# Side-chain replacements in a minibinder against an anti-sigma factor antagonist

The target, an anti-sigma factor antagonist from Couchioplanes caeruleus: MTDTEPWAGPSAPPPPASVTVVGTTDALTIAVAGELDAANRVAVHDALHDAIAARSPRHVVIDLAGLSFCDTAGIRVLAGILRQLTVDGTTCHVRKPQPHVARLLRLIPTDAVVVP

The starting binder, 81 residues long: SNSNRGFGRENVLNMSEEELREMIKILKEGLKATEEFIEIIESILEKAKGLSGEERRKLRKERSELRVFRAMLKRMLRAEA

Predicted complex (target, then binder):
């Protein structure tokens, strides 16, 4: 627990990665911010799924500029959402991962994520 | 091809023990590789005499990014243990 930089440590963080919808129903941008981990993965998955399902967009951008930590559970949530969008014929891609998150995405094999 | 809603919450949220062990192996190998890259950069910065200021800044930036990544990998591995 002492191996991260100080940004990792407010005393009782609530959660979560926040999920914020921006843009139109046709070209949807969803920002994921904070820390995505096993403690909040269900809430983040549900928020992403519900935002996409409610809008049936043709294009989705997942903006990760605010995502400071993501573990294996979080990567699987993101990859699963992106894979489902591909199956449904919705274009999607990921923008602005911080360098350490980008390295994690390259390390773990996912078939749906294009890292800029 | 297939499917349908089944990938949803159950598939994404329920990782088999075998999949988890494979991911832990990947993270451990990545951590070892990251530590080795940090050591290489530290050796270059200490021993090389002809590096330009720009080259030194690039190496220090890479080292800083690797240190953050190393810290994240260590945090993940402690949580998975």
């Amino acid at each position: 627990m002492t191996d991260t930089e100080p940004w990792a440590g407010p005393s009782a963080p609530p959660p979560p990665a926040s999920v914020t919808v921006v843009g139109t129903t046709d070209a949807l941008t969803i920002a994921v911010a904070g820390e995505l981990d096993a403690a909040n993965r269900v809430a983040v998955h549900d928020a992403l799924h519900d935002a996409i399902a409610a809008r049936s967009p043709r294009h989705v951008v997942i903006d990760l500029a605010g995502l400071s930590f993501c573990d294996t559970a979080g990567i699987r949530v993101l990859a699963g959402i992106l894979r489902q969008l591909t199956v449904d014929g919705t274009t999607c891609h990921v923008r602005k991962p911080q360098p350490h998150v980008a390295r994690l995405l390259r390390l773990i094999p996912t078939d749906a994520v294009v890292v800029p | 091809s297939n499917s349908n809603r089944g990938f949803g919450r159950e598939n994404v949220l329920n990782m088999s023990e075998e999949e988890l062990r494979e991911m832990i192996k990947i993270l451990k190998e990545g951590l070892k590789a990251t530590e080795e890259f940090i050591e290489i950069i530290e050796s270059i910065l200490e021993k090389a005499k002809g590096l330009s200021g720009e080259e030194r800044r690039k190496l220090r930036k890479e080292r800083s990014e690797l240190r953050v990544f190393r810290a994240m990998l260590k945090r993940m591995l402690r949580a998975e243990a």

The site is largely helical. The binder's first helix lies against target R41, V42, H45 and D46, its second against T72, R76 and L107, and its third against H100, R103, L104 and a loop bearing E35, F69 and D71.

All structures and binding outcomes here come from computation, not measurement. Each mutant is compared with the template, the best design up to that point.

## E65K

Relative to the template, E65K greatly weakens the predicted association. Binder E65, in the third helix, rests on target P99 and forms a salt bridge with R103. The mutant has no reliable pose, but a lysine would plausibly turn that attraction into repulsion.

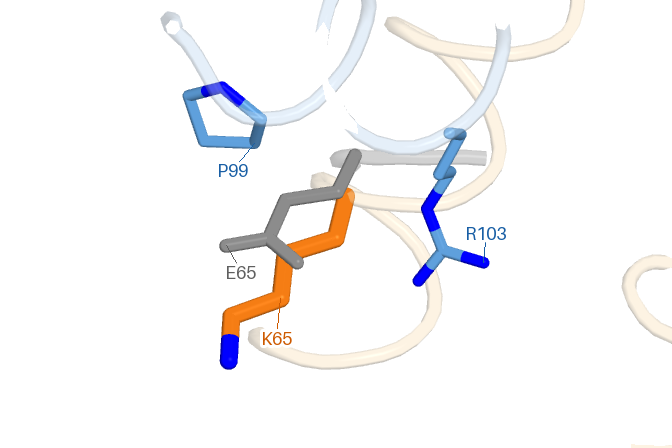
E65K overlaid on the earlier pose near target P99 and R103, with the old side chain gray, the new one orange and target residues blue. In every panel, a dashed line is a polar contact in that particular model; a bond that most other predictions lack is treated as absent in the text.

## M15W and M72W

Together, M15W and M72W sharply reduce predicted affinity. Binder M15, in a loop, lies on target R76, while M72 in the third helix fits against target F69, H100 and L104. No dependable pose emerges. A rigid indole may be too large for either site.

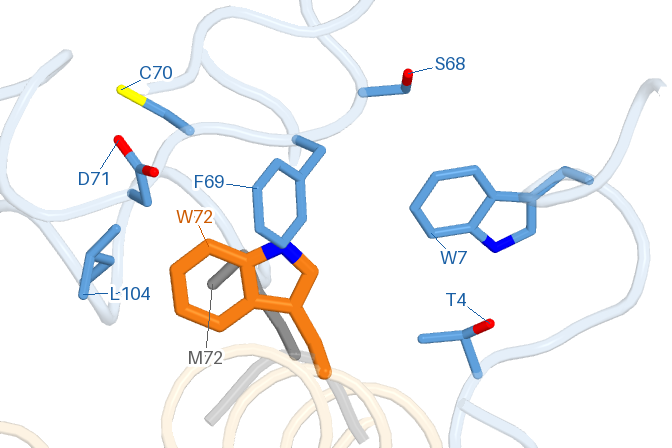
M72W overlaid on the earlier pose near target F69, C70, D71 and L104.

## L66K and M76L

The pairing of L66K and M76L appears highly unfavorable to modelled binding. Both lie in the third helix, where L66 meets target R103 and M76 covers target F69, D71, T72 and L104. The pose becomes uncertain. Lysine beside arginine is a plausible cause, though branching at position 76 may contribute.

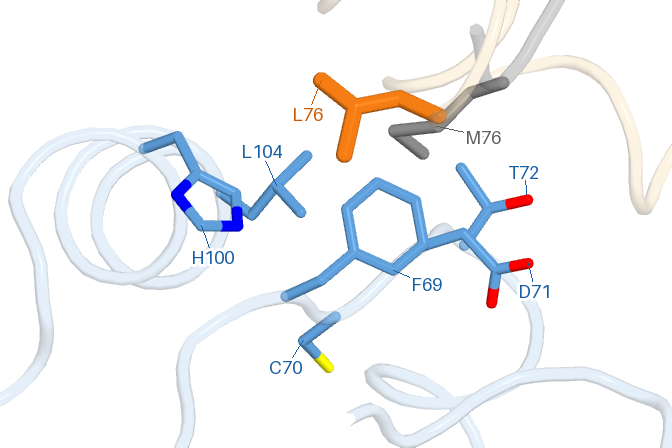
M76L near target F69, D71, T72 and L104.

## R5S and G6P

With R5S and G6P, the binder is predicted to bind more tightly. Neither position, in the N-terminal loop, holds a steady target contact before or after. Nearby, binder F7 gains target R83, and V12 gains a backbone hydrogen bond to target R76 while leaving V77. Proline may restrain the loop, though serine could share the credit. This mutant becomes the template.

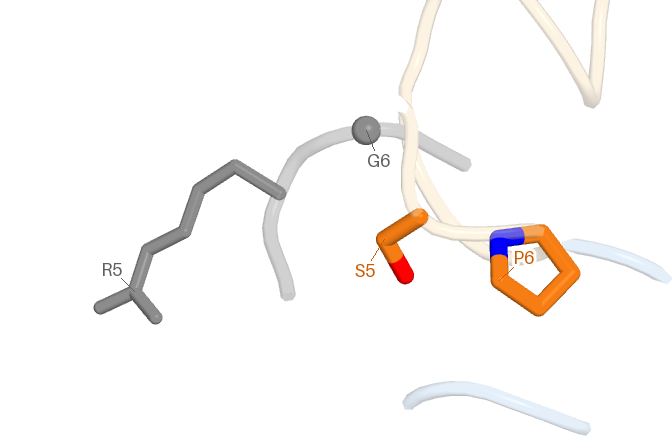
R5S and G6P, with the old binder overlaid on the new pose and no target residue close enough to draw.

## E65Y and R75Y

Introducing E65Y and R75Y severely weakens computed binding. In this template binder E65 rests on target P99, while R75, further along the third helix, pairs with target E35 and lies on target F69. The mutant cannot be placed reliably. Losing the salt bridge and adding two bulky rings are both possible causes.

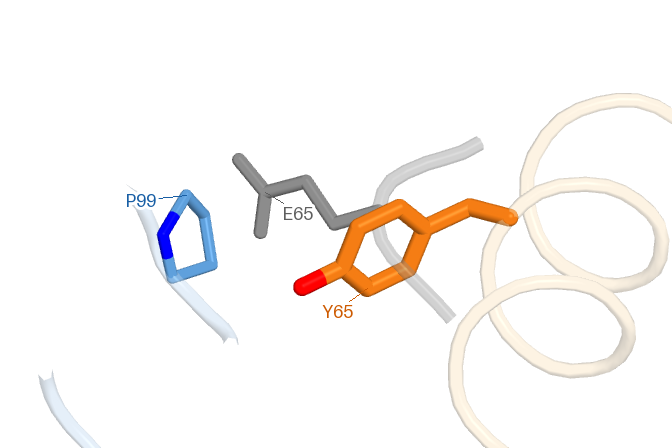
E65Y beside target P99.

## V12A and L66F

Relative to the template, V12A with L66F weakens the predicted association. Binder V12, in the first helix, touches target G80 and hydrogen-bonds through its backbone to R76; alanine only grazes this surface. F66 retains leucine's contact with target R103. The contacts point toward alanine being too small, although the replacements are not separated.

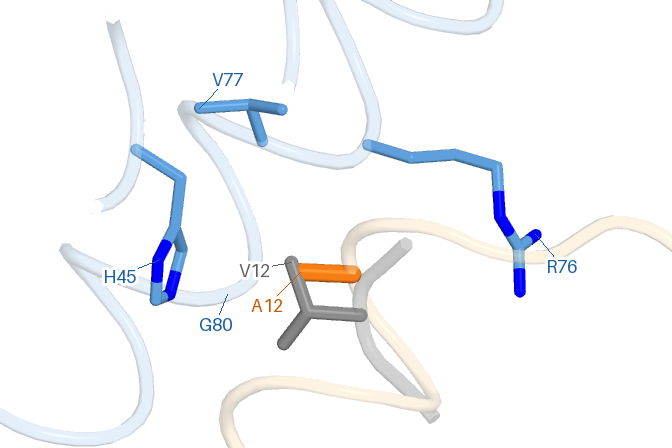
V12A among target H45, R76, V77 and G80.

## V12M and L27V

The V12M and L27V replacements greatly reduce expected affinity. Binder M12 reaches target H45, G80 and I81, but the backbone hydrogen bonds from binder positions 11, 12 and 14 to target R76 disappear. In the second helix, V27 brushes target T72 and L107, whereas leucine also brushes L104 and I108. The longer methionine may displace the backbone around it.

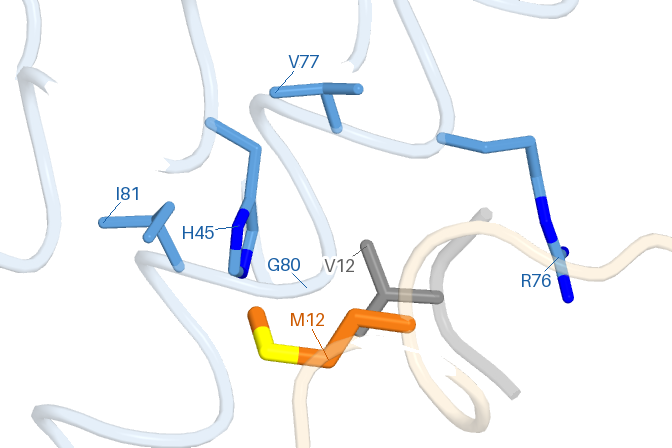
V12M among target H45, R76, V77, G80 and I81.

## L27W and R75M

In the model, L27W with R75M seems strongly unfavorable to binding, and no trustworthy pose results. Tryptophan may crowd the place where binder L27 lightly meets target T72, L104, L107 and I108. Methionine, like the earlier tyrosine, cannot replace the salt bridge from binder R75 to target E35.

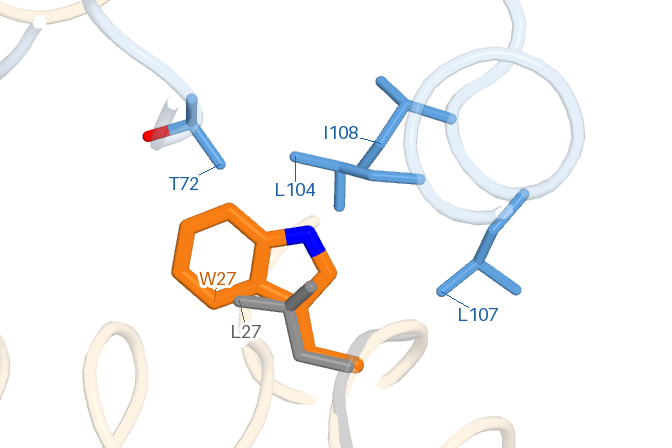
L27W overlaid on the earlier pose near target T72, L104, L107 and I108.

## M15P

The M15P mutant is predicted to bind more tightly. Proline keeps methionine's contact with target R76. Binder S5 gains a hydrogen bond to target Q84, and F7 gains G80 and Q84, although binder V12 leaves target G80 and N14 loses its backbone bond to R76. Proline may stiffen the loop between the first two helices in a useful shape. M15P is carried forward.

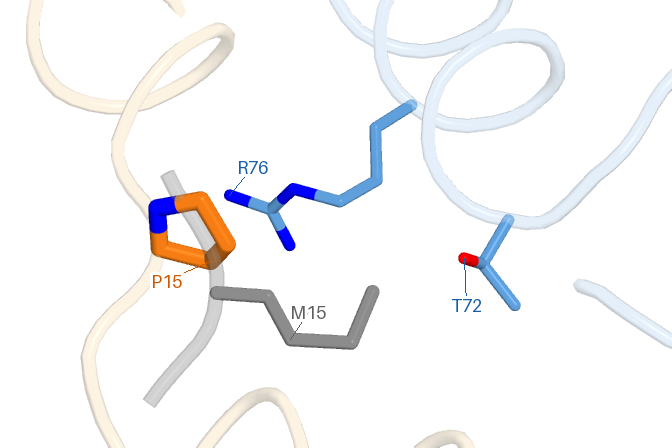
M15P beside target T72 and R76.

## F69L and L73F

Placing F69L and L73F in the third helix markedly weakens predicted binding. Binder F69 spans target H100, R103 and L104, whereas leucine holds only H100. Position 73 goes from skimming target L107 to lying on R103, and binder E62 loses its salt bridge to that arginine. The new ring apparently cannot substitute for the old one.

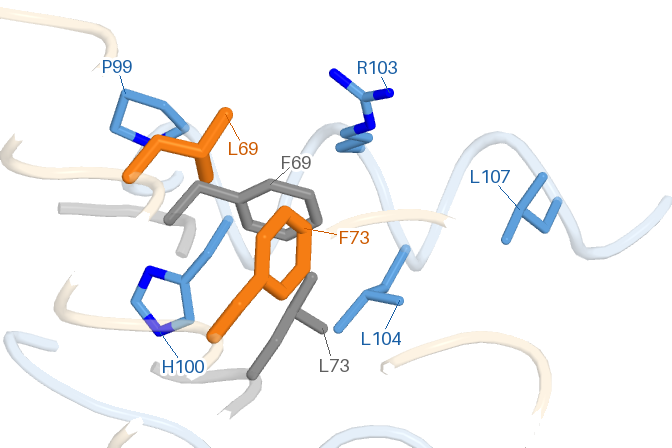
F69L and L73F near target H100, R103, L104 and L107.

## E62A and L66K

Relative to the template, E62A with L66K greatly weakens the modelled association. Both third-helix positions face target R103, E62 through a salt bridge and L66 through packing. The pose is unresolved, as in the earlier L66K mutant. Removing an acid while adding a base probably makes this surface inhospitable to arginine.

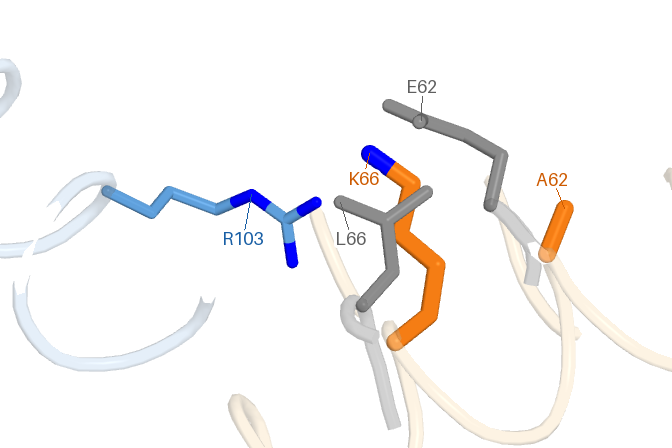
E62A and L66K beside target R103.

## M72I

The M72I replacement reduces predicted affinity. Binder M72 contacts target F69, H100 and L104, but isoleucine keeps only H100. Binder E65 regains its salt bridge to target R103, while F7 leaves G80. Both side chains are hydrophobic, so the likely difference is shape: isoleucine branches near the backbone and lacks methionine's flexible reach.

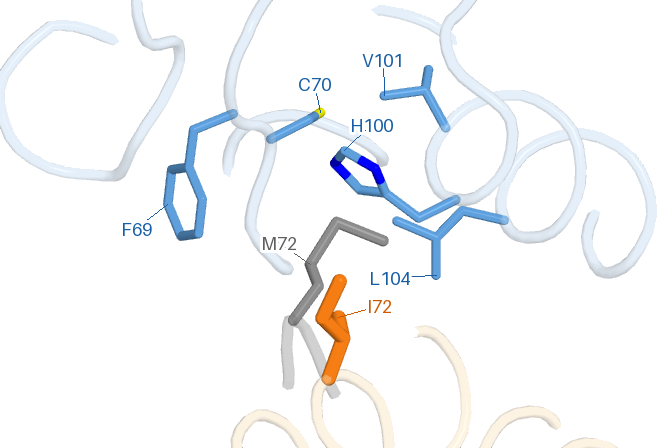
M72I near target F69, H100 and L104.

## E22R and I40K

The pair E22R and I40K appears favorable to computed binding. Neither second-helix position has a steady target contact in the template. R22 now just reaches target A112 and V115, while K40 still has none. Elsewhere, binder P6 gains target P116, F7 and V12 gain V114, and M76 leaves T72. Engaging the target's C-terminal tail may help, but the contacts do not show which replacement is responsible. Both enter the template.

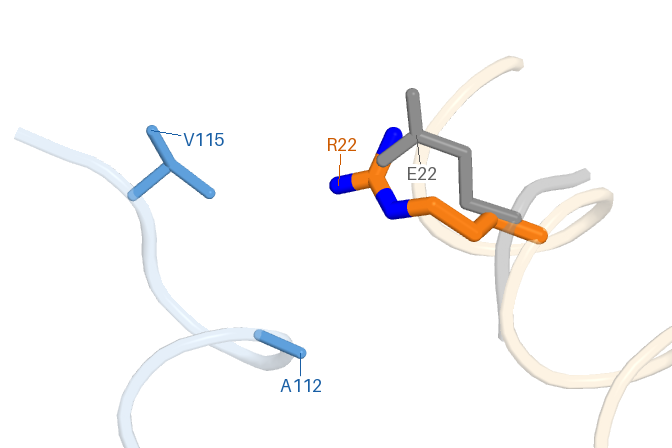
E22R near target A112 and V115.

## I26N

With I26N, the binder is expected to bind more loosely. Binder I26, in the second helix, lies against target L107; asparagine meets P109 instead, and binder F7 and V12 lose target V114. A polar amide is probably a poor partner for this hydrophobic patch.

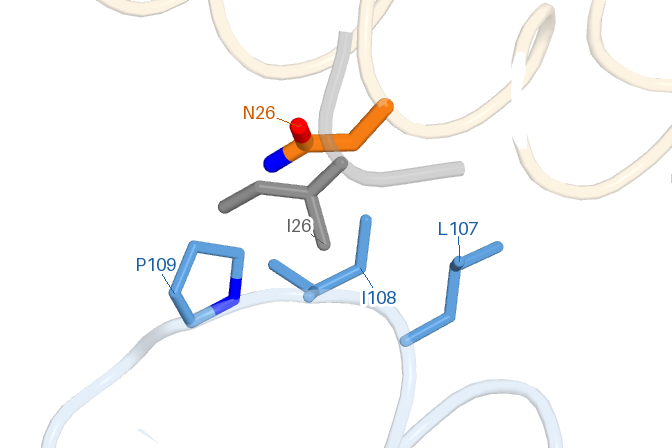
I26N near target L107, I108 and P109.

## F7L and E80A

Making F7L and E80A weakens predicted binding. Binder F7 spreads from its loop across target R83, Q84, V87 and V114, while leucine retains only R83 and V87. At the end of the third helix, alanine gives up the hydrogen bond and packing between binder E80 and target T72. Either loss could explain the result.

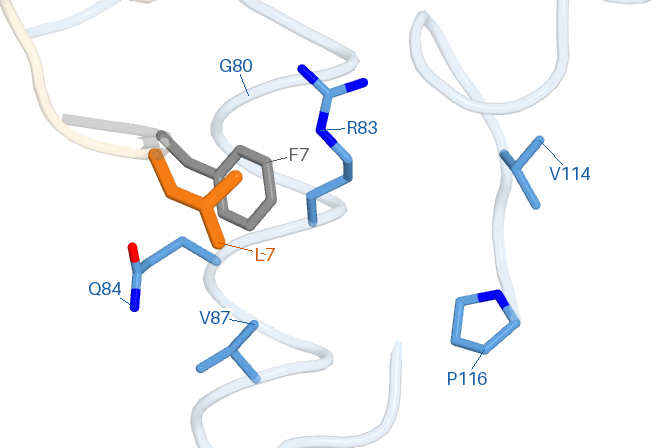
F7L near target R83, Q84, V87 and V114.

## S1N and M76A

Relative to the template, S1N with M76A leaves the predicted association about the same. The binder's first residue trades a glancing contact with target H49 for one with Q84. A76 retains target D71 but loses F69 and L104, while binder L27 gains T72 and N14 hydrogen-bonds to R41. Methionine seems dispensable here, which casts further suspicion on L66K in the earlier pairing with M76L. The template is retained.

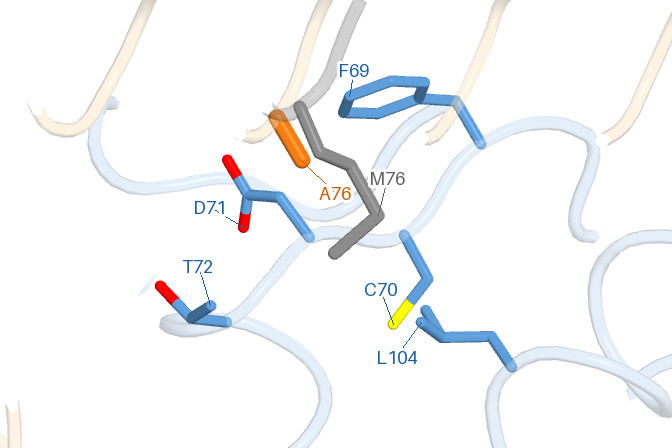
M76A near target F69, D71 and L104.

## F7Y and I26V

The F7Y and I26V replacements are roughly neutral for modelled affinity. Binder Y7 keeps target R83, Q84 and V87, exchanging V114 for G80, and V26 still meets target L107. Preserving an aromatic ring and a branched hydrophobe appears sufficient, though neither replacement is adopted.

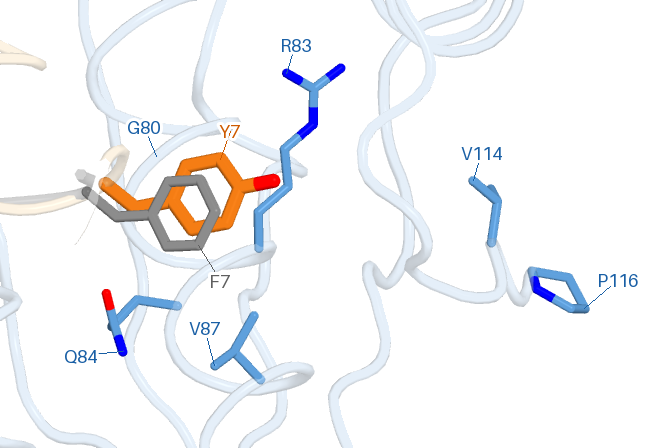
F7Y near target G80, R83, Q84 and V87.

## F7Y and L13W

Combining F7Y with L13W seems very unfavorable to predicted binding. Binder L13, in the first helix, packs against target R41, V42 and H45 and makes a backbone hydrogen bond to R41. Tryptophan only skims R41, R76 and V77, while Y7 shifts to target H49 and Q84. Since F7Y is tolerated alongside I26V, the bulky indole is the likelier cause.

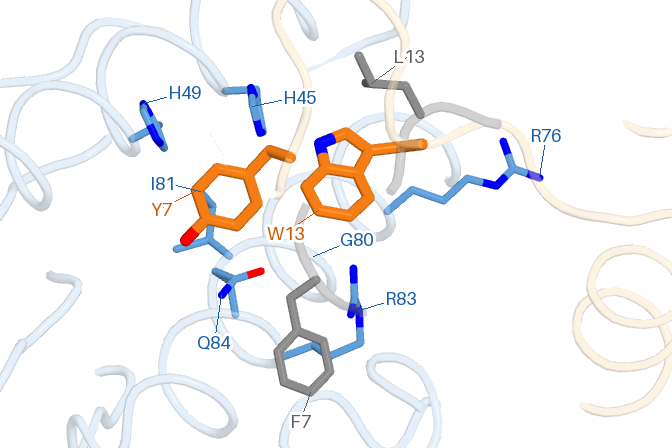
F7Y and L13W near target H45, H49, R76 and Q84, with the old binder overlaid on the new pose.

## E62Q and M72I

The mutant carrying E62Q and M72I is predicted to bind more loosely. Neutral Q62 loses the salt bridge to target R103, which binder E65 takes up, and I72 again holds only target H100. Because M72I alone is unfavorable in an earlier template, the cost of E62Q remains unclear.

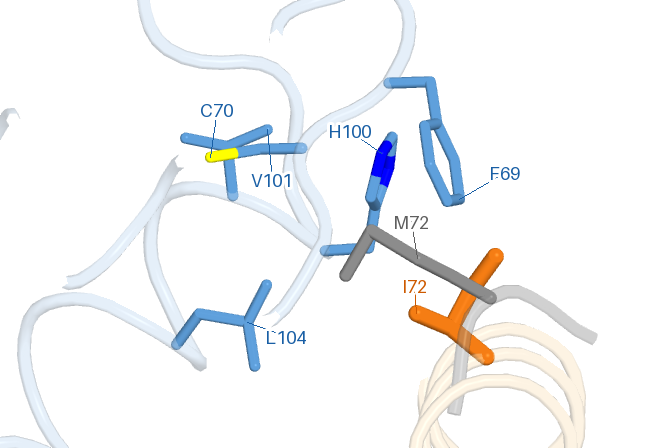
M72I near target F69, H100 and L104.

## The resulting design

The best design carries R5S, G6P, M15P, E22R and I40K. It has a confidently modelled interface and is predicted to bind far better than the starting binder.

Its sequence: SNSNSPFGRENVLNPSEEELRRMIKILKEGLKATEEFIEKIESILEKAKGLSGEERRKLRKERSELRVFRAMLKRMLRAEA

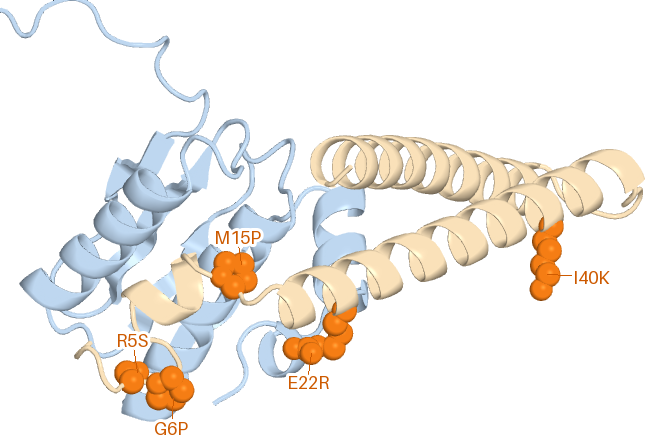
The final complex, with the target pale blue, the binder pale orange and side chains that differ from the start as orange spheres.

## What the target asks of a binder

Around target H100 and L104, the predictions favor an aromatic ring at binder position 69 and a long, flexible hydrophobe at 72. They favor acids at binder 62 and 65 and leucine at 66 near target R103, with arginine at binder 75 opposite target E35. Of these, only positions 65 and 72 are tested singly.

Elsewhere they favor a branched hydrophobe at binder 26 against target L107, an aromatic residue at 7 over target R83 to V87, and valine and leucine at 12 and 13, where the backbone bonds to target R76 and R41. Proline suits the binder loop at 15, and the pairs S5 with P6 and R22 with K40 appear to help mostly indirectly. Binder 76 seems tolerant of a smaller residue.

The models argue against lysine near target R103, a polar amide at binder 26 and isoleucine at 72. Every mutant that introduces tryptophan is also predicted to bind far more weakly, though each carries a second replacement.